Binder edits at a nanobody–nuclease interface

The target is a nuclease, or one domain of it: MYEYQARLMNVVDGDTFDVTVDLGFRIHREIRLRLGGIDTHETHGVPKDSEEYQKGMEEKQFVETWFENVGPDEQEWPFVIRTEKTGKFGRYIAEVERKADGGILNDDLVTEFGDEIRYPE

The starting binder is a nanobody (VHH) of 120 residues: QVQLQESGGGLVQPGGSLRLSCAASGSISSRNRMGWYRQTPGNQRELVATIFTSGIMVYADSLKGRFTISRENAENTVYLQMNSLKPEDTAIYYCKYAYVTRGGSLEEYWGQGTQVTVSS

In silico complex, binder last:
Amino acid sequence: MYEYQARLMNVVDGDTFDVTVDLGFRIHREIRLRLGGIDTHETHGVPKDSEEYQKGMEEKQFVETWFENVGPDEQEWPFVIRTEKTGKFGRYIAEVERKADGGILNDDLVTEFGDEIRYPE
Amino acid sequence: QVQLQESGGGLVQPGGSLRLSCAASGSISSRNRMGWYRQTPGNQRELVATIFTSGIMVYADSLKGRFTISRENAENTVYLQMNSLKPEDTAIYYCKYAYVTRGGSLEEYWGQGTQVTVSS
Repeated sequence: MYEYQARLMNVVDGDTFDVTVDLGFRIHREIRLRLGGIDTHETHGVPKDSEEYQKGMEEKQFVETWFENVGPDEQEWPFVIRTEKTGKFGRYIAEVERKADGGILNDDLVTEFGDEIRYPE
Repeated sequence: QVQLQESGGGLVQPGGSLRLSCAASGSISSRNRMGWYRQTPGNQRELVATIFTSGIMVYADSLKGRFTISRENAENTVYLQMNSLKPEDTAIYYCKYAYVTRGGSLEEYWGQGTQVTVSS
């Protein structure tokens, strides 16, 4: 398990984000993460009037709000990511922790949206 | 097991304001979310706003700044304050209540809808 400090660049959908990671020695890298154990509903390539899209947008907006809730203190690196390997297509499979309260995005999503968004390991 | 009653809709002129309310009754879970969706004729329901018992609030991007969701946990009641109303906000507004069961299933309940009409 490798841990890196991170900050958010962009939320692609409820389980996929672009982040900047701190590698130490003043070296930063931009990577795309996929949440481990999570498969949210799609917001790309589906009709906007579909149930899939509507559920995906609620999940994505929940995640956007989750990332914004970083506490009152200014932090350069509000998050910690934990990963062991890349998935297919070069994305890192990760657990995301918020430093302000120790919240785990992977767990908070399941708590609020249930087993429907679980991805078999 | 959960009943929802919406109120507060009606006719208003452009630029006006309305406050919708939705009261939930029955077997209310301590962890849940409540929110508002709206539907225009010929279209599917779209998210307006959701508020979780944790206090997290989610808004449709186009509605940020004009609409505010809030809740009173003691009364299991959610409110939608709608300001600077425009003709395109005309729709039936539906309250939704949802929670995750101990078995991990998401259960959803919908209100009957309340009409909001914005017309000069």

Every structure and binding change described here is a computational prediction, and none has been measured. Numbering runs sequentially along each chain and follows no antibody scheme.

The site spans two helical stretches of the target, one carrying Q54, E58, Q61, F62, T65 and W66, the other D108 and V110 to F113, followed by a loop with G114, D115 and E116. It mixes aromatic surface with acidic side chains. At the start, binder F52 lies against target F62, E112 and F113, and binder I56 against F62 and T65. Binder R31 and R33 form salt bridges with target E112 and E58, respectively. In CDR3, V100 rests on target F113 and G114, while G104 meets target D115.

The first mutant is G104P, for which the model predicts severely impaired binding relative to the start. Binder G104 makes a backbone-to-backbone hydrogen bond with target D115, whereas the proline mutant cannot be placed reliably on the target. Proline has no amide hydrogen and restricts backbone angles, so it may disrupt this pairing or the shape of CDR3. The starting design stays.

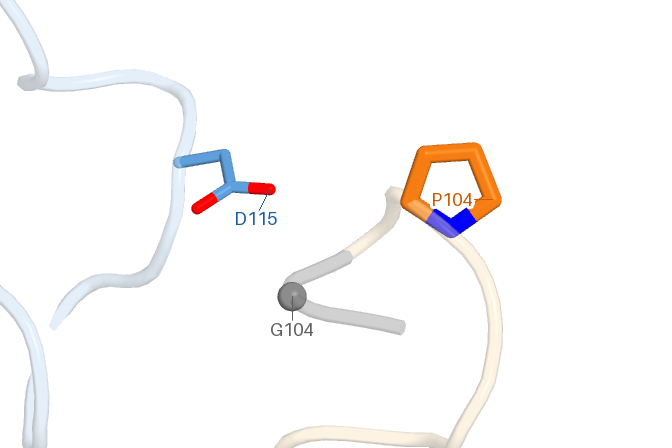
G104P laid onto the earlier design's pose, with the old residue in gray, the new one in orange and target D115 in blue. Only one of the repeated predictions is pictured each time, with dashes for its possible hydrogen bonds; a bond that most other predictions lack is treated as absent in the text.

The Y99Q mutant's affinity is estimated to be higher than that of the starting design. Neither tyrosine nor glutamine at this CDR3 position keeps a steady contact with the target, so the effect appears indirect. Elsewhere, binder T53 and S54 gain backbone hydrogen bonds to target E112, and binder I56 reaches target W66. Binder R31 loses its salt bridge, and binder L47 and T50 lose hydrogen bonds to target Q54 and E58. A better seating of CDR2 may outweigh these losses. Y99Q is carried forward.

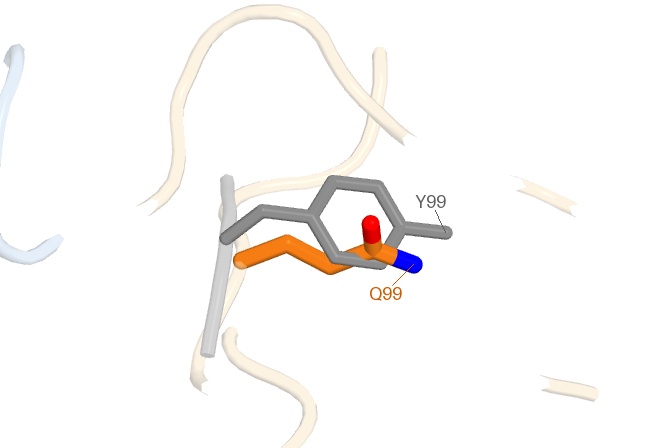
Y99Q, with no target residue close enough to be drawn.

The computed verdict on G103S+G104H is reduced binding compared with the best design so far. Binder position 103 only brushes target D115 before and after. H104 keeps the backbone bond to D115 and also leans against that residue, so the contacts do not explain the loss. Removing two glycines may strain CDR3, and the pair is dropped.

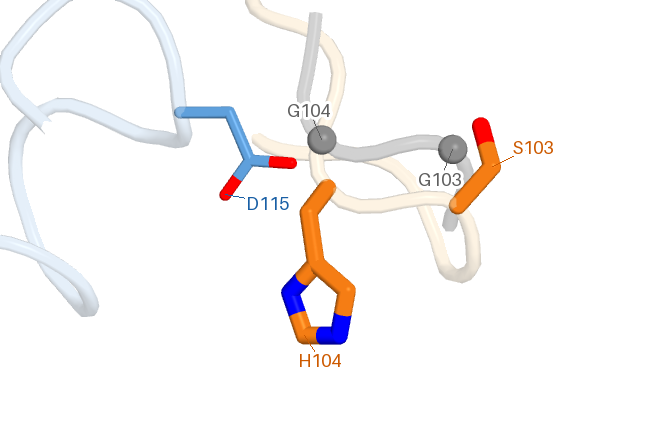
G103S+G104H beside target D115.

For S54P, the model predicts impaired binding. Binder S54, in CDR2, hydrogen-bonds to target E112 through both its backbone and its side chain, while the proline mutant has no dependable pose. Proline can donate neither bond and may also bend the loop, a plausible cost next to a carboxylate. Serine stays.

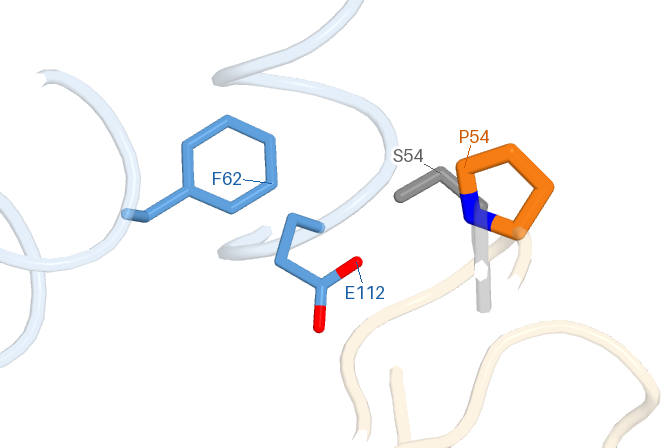
S54P with target F62 and E112.

The affinity of N32D+S54E+I56Y+G104A is estimated to be far below that of the best design so far. Beforehand, binder N32 grazes target E112, S54 bonds to it, I56 covers target F62, T65 and W66, and G104 pairs with target D115. The mutant's placement is uncertain. Two new acids near E112 could be repelled, but the bulkier residues at 56 and 104 could equally be responsible. None of the edits is kept.

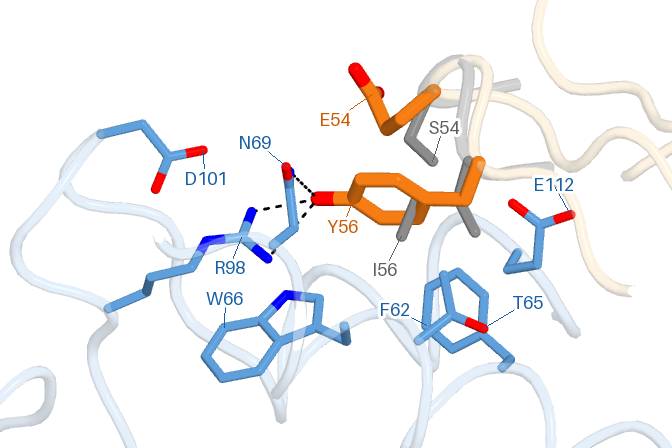
I56Y and S54E, with target residues including F62, T65, W66, N69 and E112.

The predicted verdict on F52K+G104H is sharply reduced binding. The model no longer settles on a bound arrangement, where previously binder F52 lay against target F62, E112 and F113 and G104 bonded to target D115. A charged lysine probably suits that aromatic patch poorly, even with acids nearby, although G104H may share the blame. Both edits are discarded.

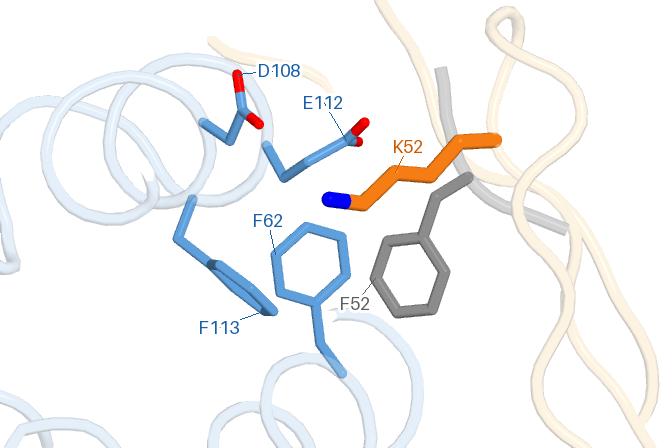
F52K laid onto the earlier design's pose, with target F62, D108, E112 and F113.

Model output for F52L alone indicates impaired binding. Leucine keeps the contact with target F62 but gives up E112 and F113. Binder S54 also loses its backbone bond to E112, I56 its contact with target W66, and K96 a salt bridge to target E58, while framework residues Y37 and L47 gain contacts. Hydrophobicity alone seems insufficient here, since the broader ring spans both target helices. F52 is retained.

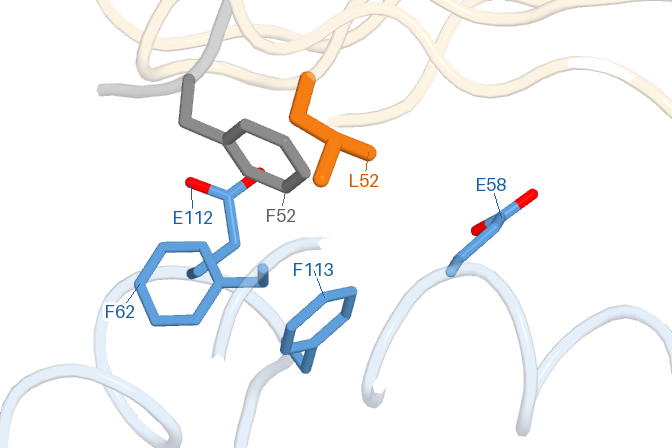
F52L with target E58, F62, E112 and F113.

The S54G mutant's affinity is estimated to be close to that of the best design so far. Glycine only skims target E112, where serine made hydrogen bonds. Binder R33 gains a salt bridge to E112, binder F52 trades target F113 for E58, and binder I56 leaves target F62. These shifts may offset one another, and serine appears dispensable. The edit is not adopted.

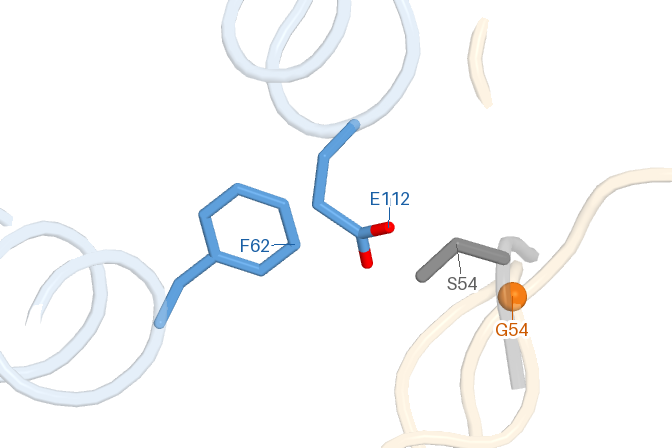
S54G with target F62 and E112.

The modelled verdict on R31L+F52I+G103Y+L106N is greatly reduced binding. Before the edits, binder R31 bonds to the backbone of target V110, F52 occupies the aromatic patch, G103 lies at the edge of target D115, and L106 lightly touches target F113 and E116. No trustworthy pose emerges afterwards. Losing the ring at 52 is a reasonable suspect given F52L, but the effects cannot be separated. The set is dropped.

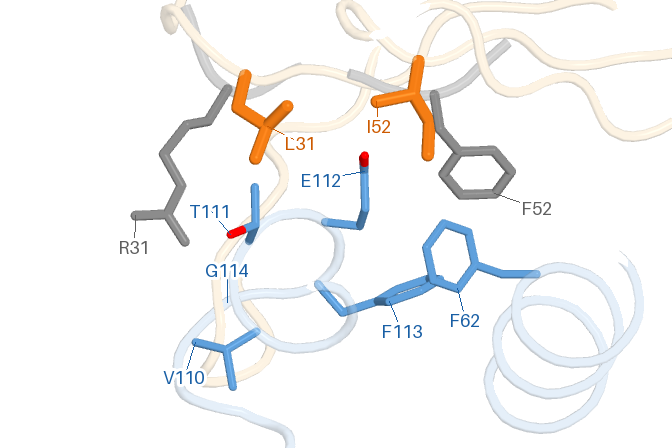
F52I and R31L laid onto the earlier design's pose, with target F62 and V110 to G114.

For R31K, the model predicts essentially unaltered binding. Arginine at this CDR1 position hydrogen-bonds to the backbone of target V110, whereas lysine keeps the charge but finds no lasting partner. That bond therefore seems to contribute little. The best design so far still carries only Y99Q.

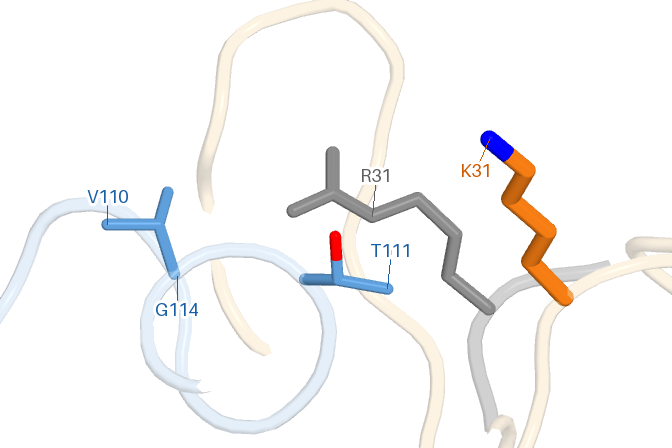
R31K with target V110, T111 and G114.

The T53R mutant's affinity is estimated to be lower than that of the best design so far. Binder T53 holds target E112 through backbone and side-chain hydrogen bonds, but arginine makes no stable contact despite its complementary charge. Binder S54 also loses its backbone bond to E112, and I56 parts from target W66. The long side chain may unseat CDR2, and it is not kept.

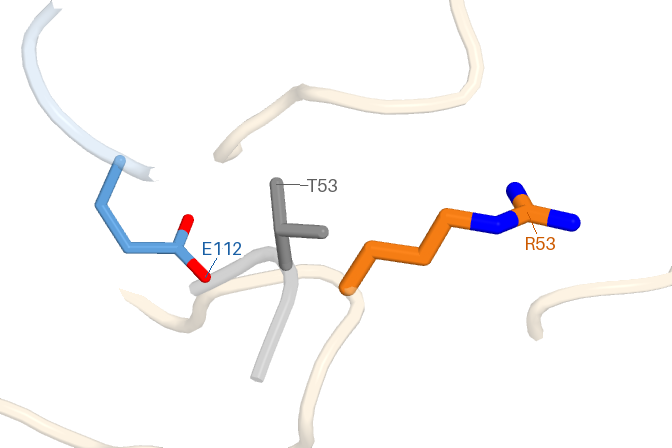
T53R beside target E112.

The computed verdict on I56L+M57V+G104V+L106F is much weaker binding. Binder I56 originally sits on target F62, T65 and W66, and G104 pairs with target D115, while M57 and L106 make only glancing contacts. The mutant cannot be positioned with confidence. A branched valine at 104 might distort CDR3, in keeping with the other replacements of this glycine, but no single cause is isolated. All four edits are set aside.

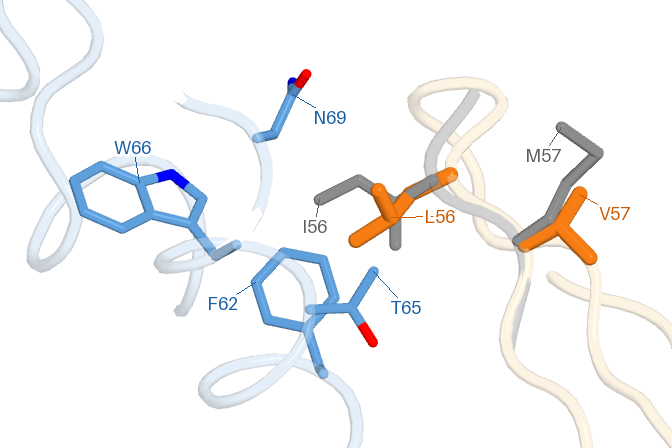
I56L and M57V with target F62, T65, W66 and N69.

Model output for I56F+V58T+G103I+L106A points to severely impaired binding. The edits enlarge binder I56 against target F62, T65 and W66, put a hydroxyl where V58 meets target Q61, add bulk near target D115 and shorten the side chain near target F113. With no reliable pose, the new contacts are unknown, and both crowding and lost hydrophobic contact are possible. The best design so far is unchanged.

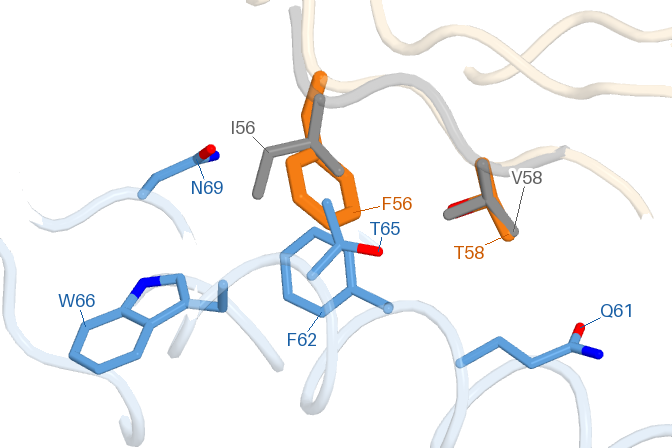
I56F and V58T laid onto the earlier design's pose, with target Q61, F62, T65, W66 and N69.

The R33H mutant's affinity is estimated to exceed that of the best design so far. In CDR1, R33 forms a salt bridge with target E58, bonds to the backbone of E112 and lies against F113. Histidine keeps the F113 contact and hydrogen-bonds to E58, and binder L106 now settles onto F113 too. The compact ring may fit this space well enough to outweigh the lost salt bridge. R33H joins Y99Q.

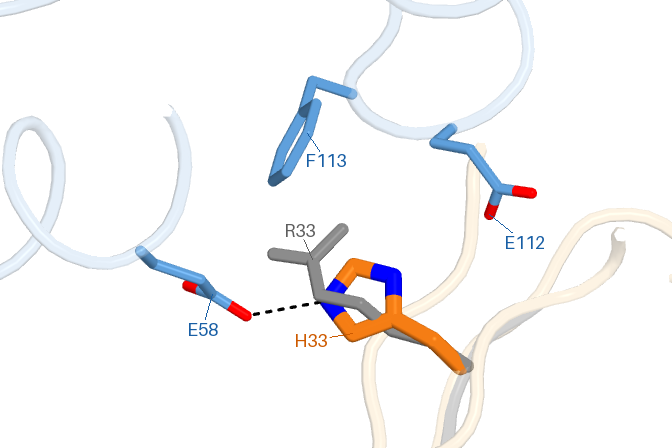
R33H with target E58, E112 and F113.

The predicted verdict on T53A+S54I is improved binding. Both binder positions lose their side-chain hydrogen bonds to target E112 but keep their backbone bonds to it, and I54 now nestles against target F62, D108 and E112. The hydroxyls thus appear expendable. The added nonpolar surface at 54 is a plausible source of the gain, although neither edit is tested alone. Both are carried forward.

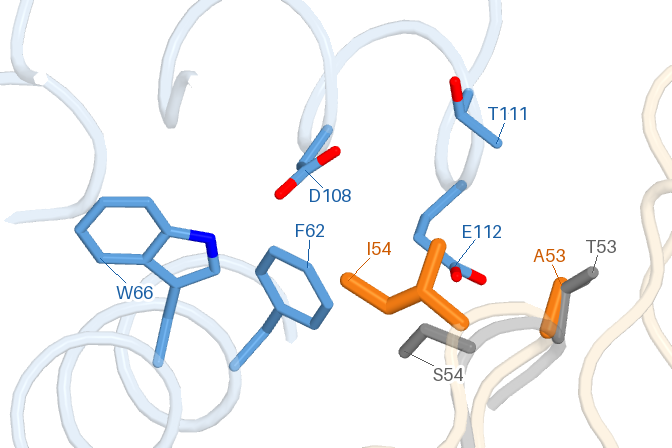
T53A+S54I with target F62, W66, D108, T111 and E112.

For L106N, the model predicts severely impaired binding. Leucine at this CDR3 position rests on target F113, whereas asparagine bonds to the F113 backbone and lies against target E116. Binder F52 gains contact with target E58, and binder E108 moves away from the like charge of E58, yet these changes do not compensate. The likeliest reading is that hydrophobic cover on F113 is worth more than the new hydrogen bond. Leucine stays.

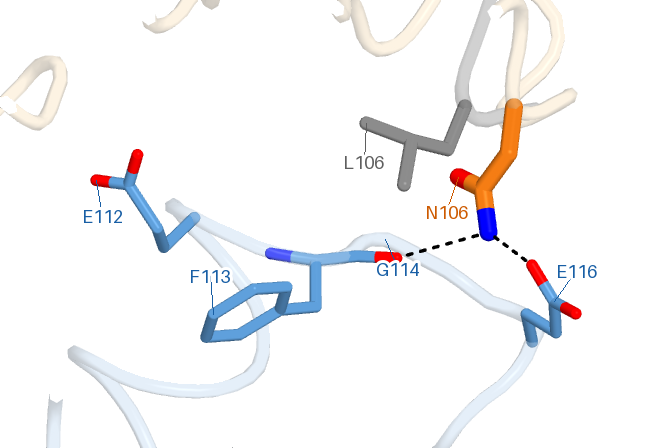
L106N with target E112, F113, G114 and E116.

The affinity of R31K+V58I+S105R+L106Y is estimated to be higher than that of the best design so far. Binder Y106 keeps leucine's contact with target F113, extends to E116 and makes a backbone hydrogen bond to D115. Binder I58 lies against target E58 and Q61, where valine met Q61 and T65. R105 just reaches target D115, where serine had no steady partner, and K31 gives up arginine's bonds to the target backbone at V110 and T111.

Elsewhere, binder H33 gains contact with target E112, binder Y37 and Y59 gain hydrogen bonds to target E58 and Q61, and binder E108 draws away from E58. The contacts suggest Y106 and I58 as contributors, but neither can be credited alone. All four edits are kept.

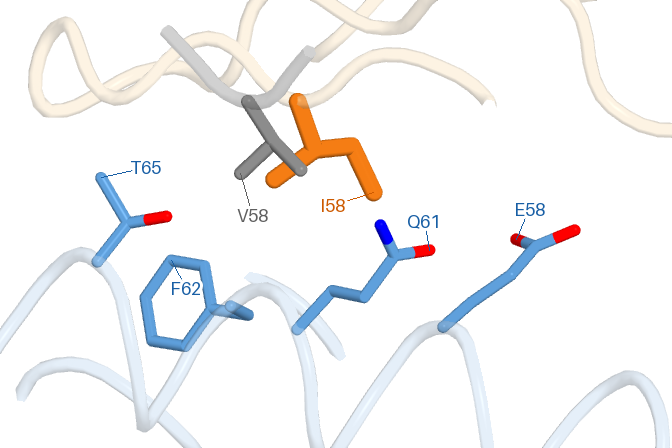
V58I with target E58, Q61, F62 and T65.

The best design overall carries R31K+R33H+T53A+S54I+V58I+Y99Q+S105R+L106Y: QVQLQESGGGLVQPGGSLRLSCAASGSISSKNHMGWYRQTPGNQRELVATIFAIGIMIYADSLKGRFTISRENAENTVYLQMNSLKPEDTAIYYCKYAQVTRGGRYEEYWGQGTQVTVSS

It is predicted to bind far better than the start, and its interface is modelled with confidence. In this complex, binder H33 hydrogen-bonds to target E112, while framework residues Y37 and L47 meet target E58 and Q44 reaches target D49 and Q54.

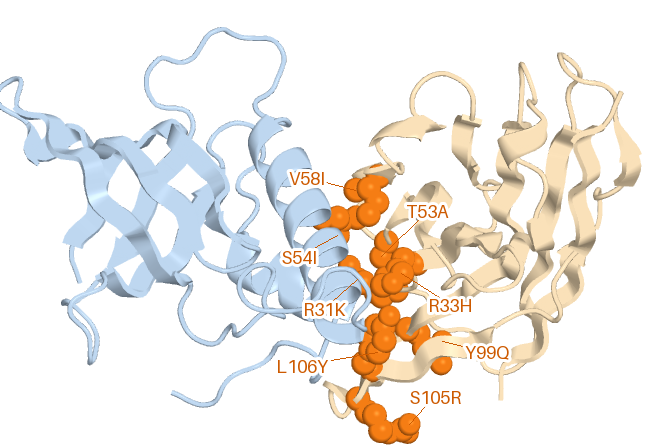
The whole final complex, with the target in pale blue, the binder in pale orange and the side chains that differ from the start as orange spheres.

The predictions favor a binder that covers the target's aromatic residues and offers backbone hydrogen bonds to its acidic ones. CDR2 carries much of this interface, with phenylalanine at 52 spanning target F62 and F113, a small residue at 53, and the backbone of 53 and 54 facing target E112. Isoleucines at binder 54, 56 and 58 extend the contact over target D108, F62, W66 and Q61. Histidine is preferred to arginine at binder 33. In CDR3, the favored residues are glutamine over tyrosine at 99, glycine at 104 beside target D115, and leucine or tyrosine at 106 on target F113.

The predictions argue against proline at binder 54 or 104, arginine at 53, asparagine at 106 and loss of the ring at 52. Every mutant replacing binder I56 or G103 also fares worse, though always alongside other edits. Although the site is acidic, positive charge alone is a poor guide, and the predictions favor close packing with the loop backbones kept in reach of target E112 and D115.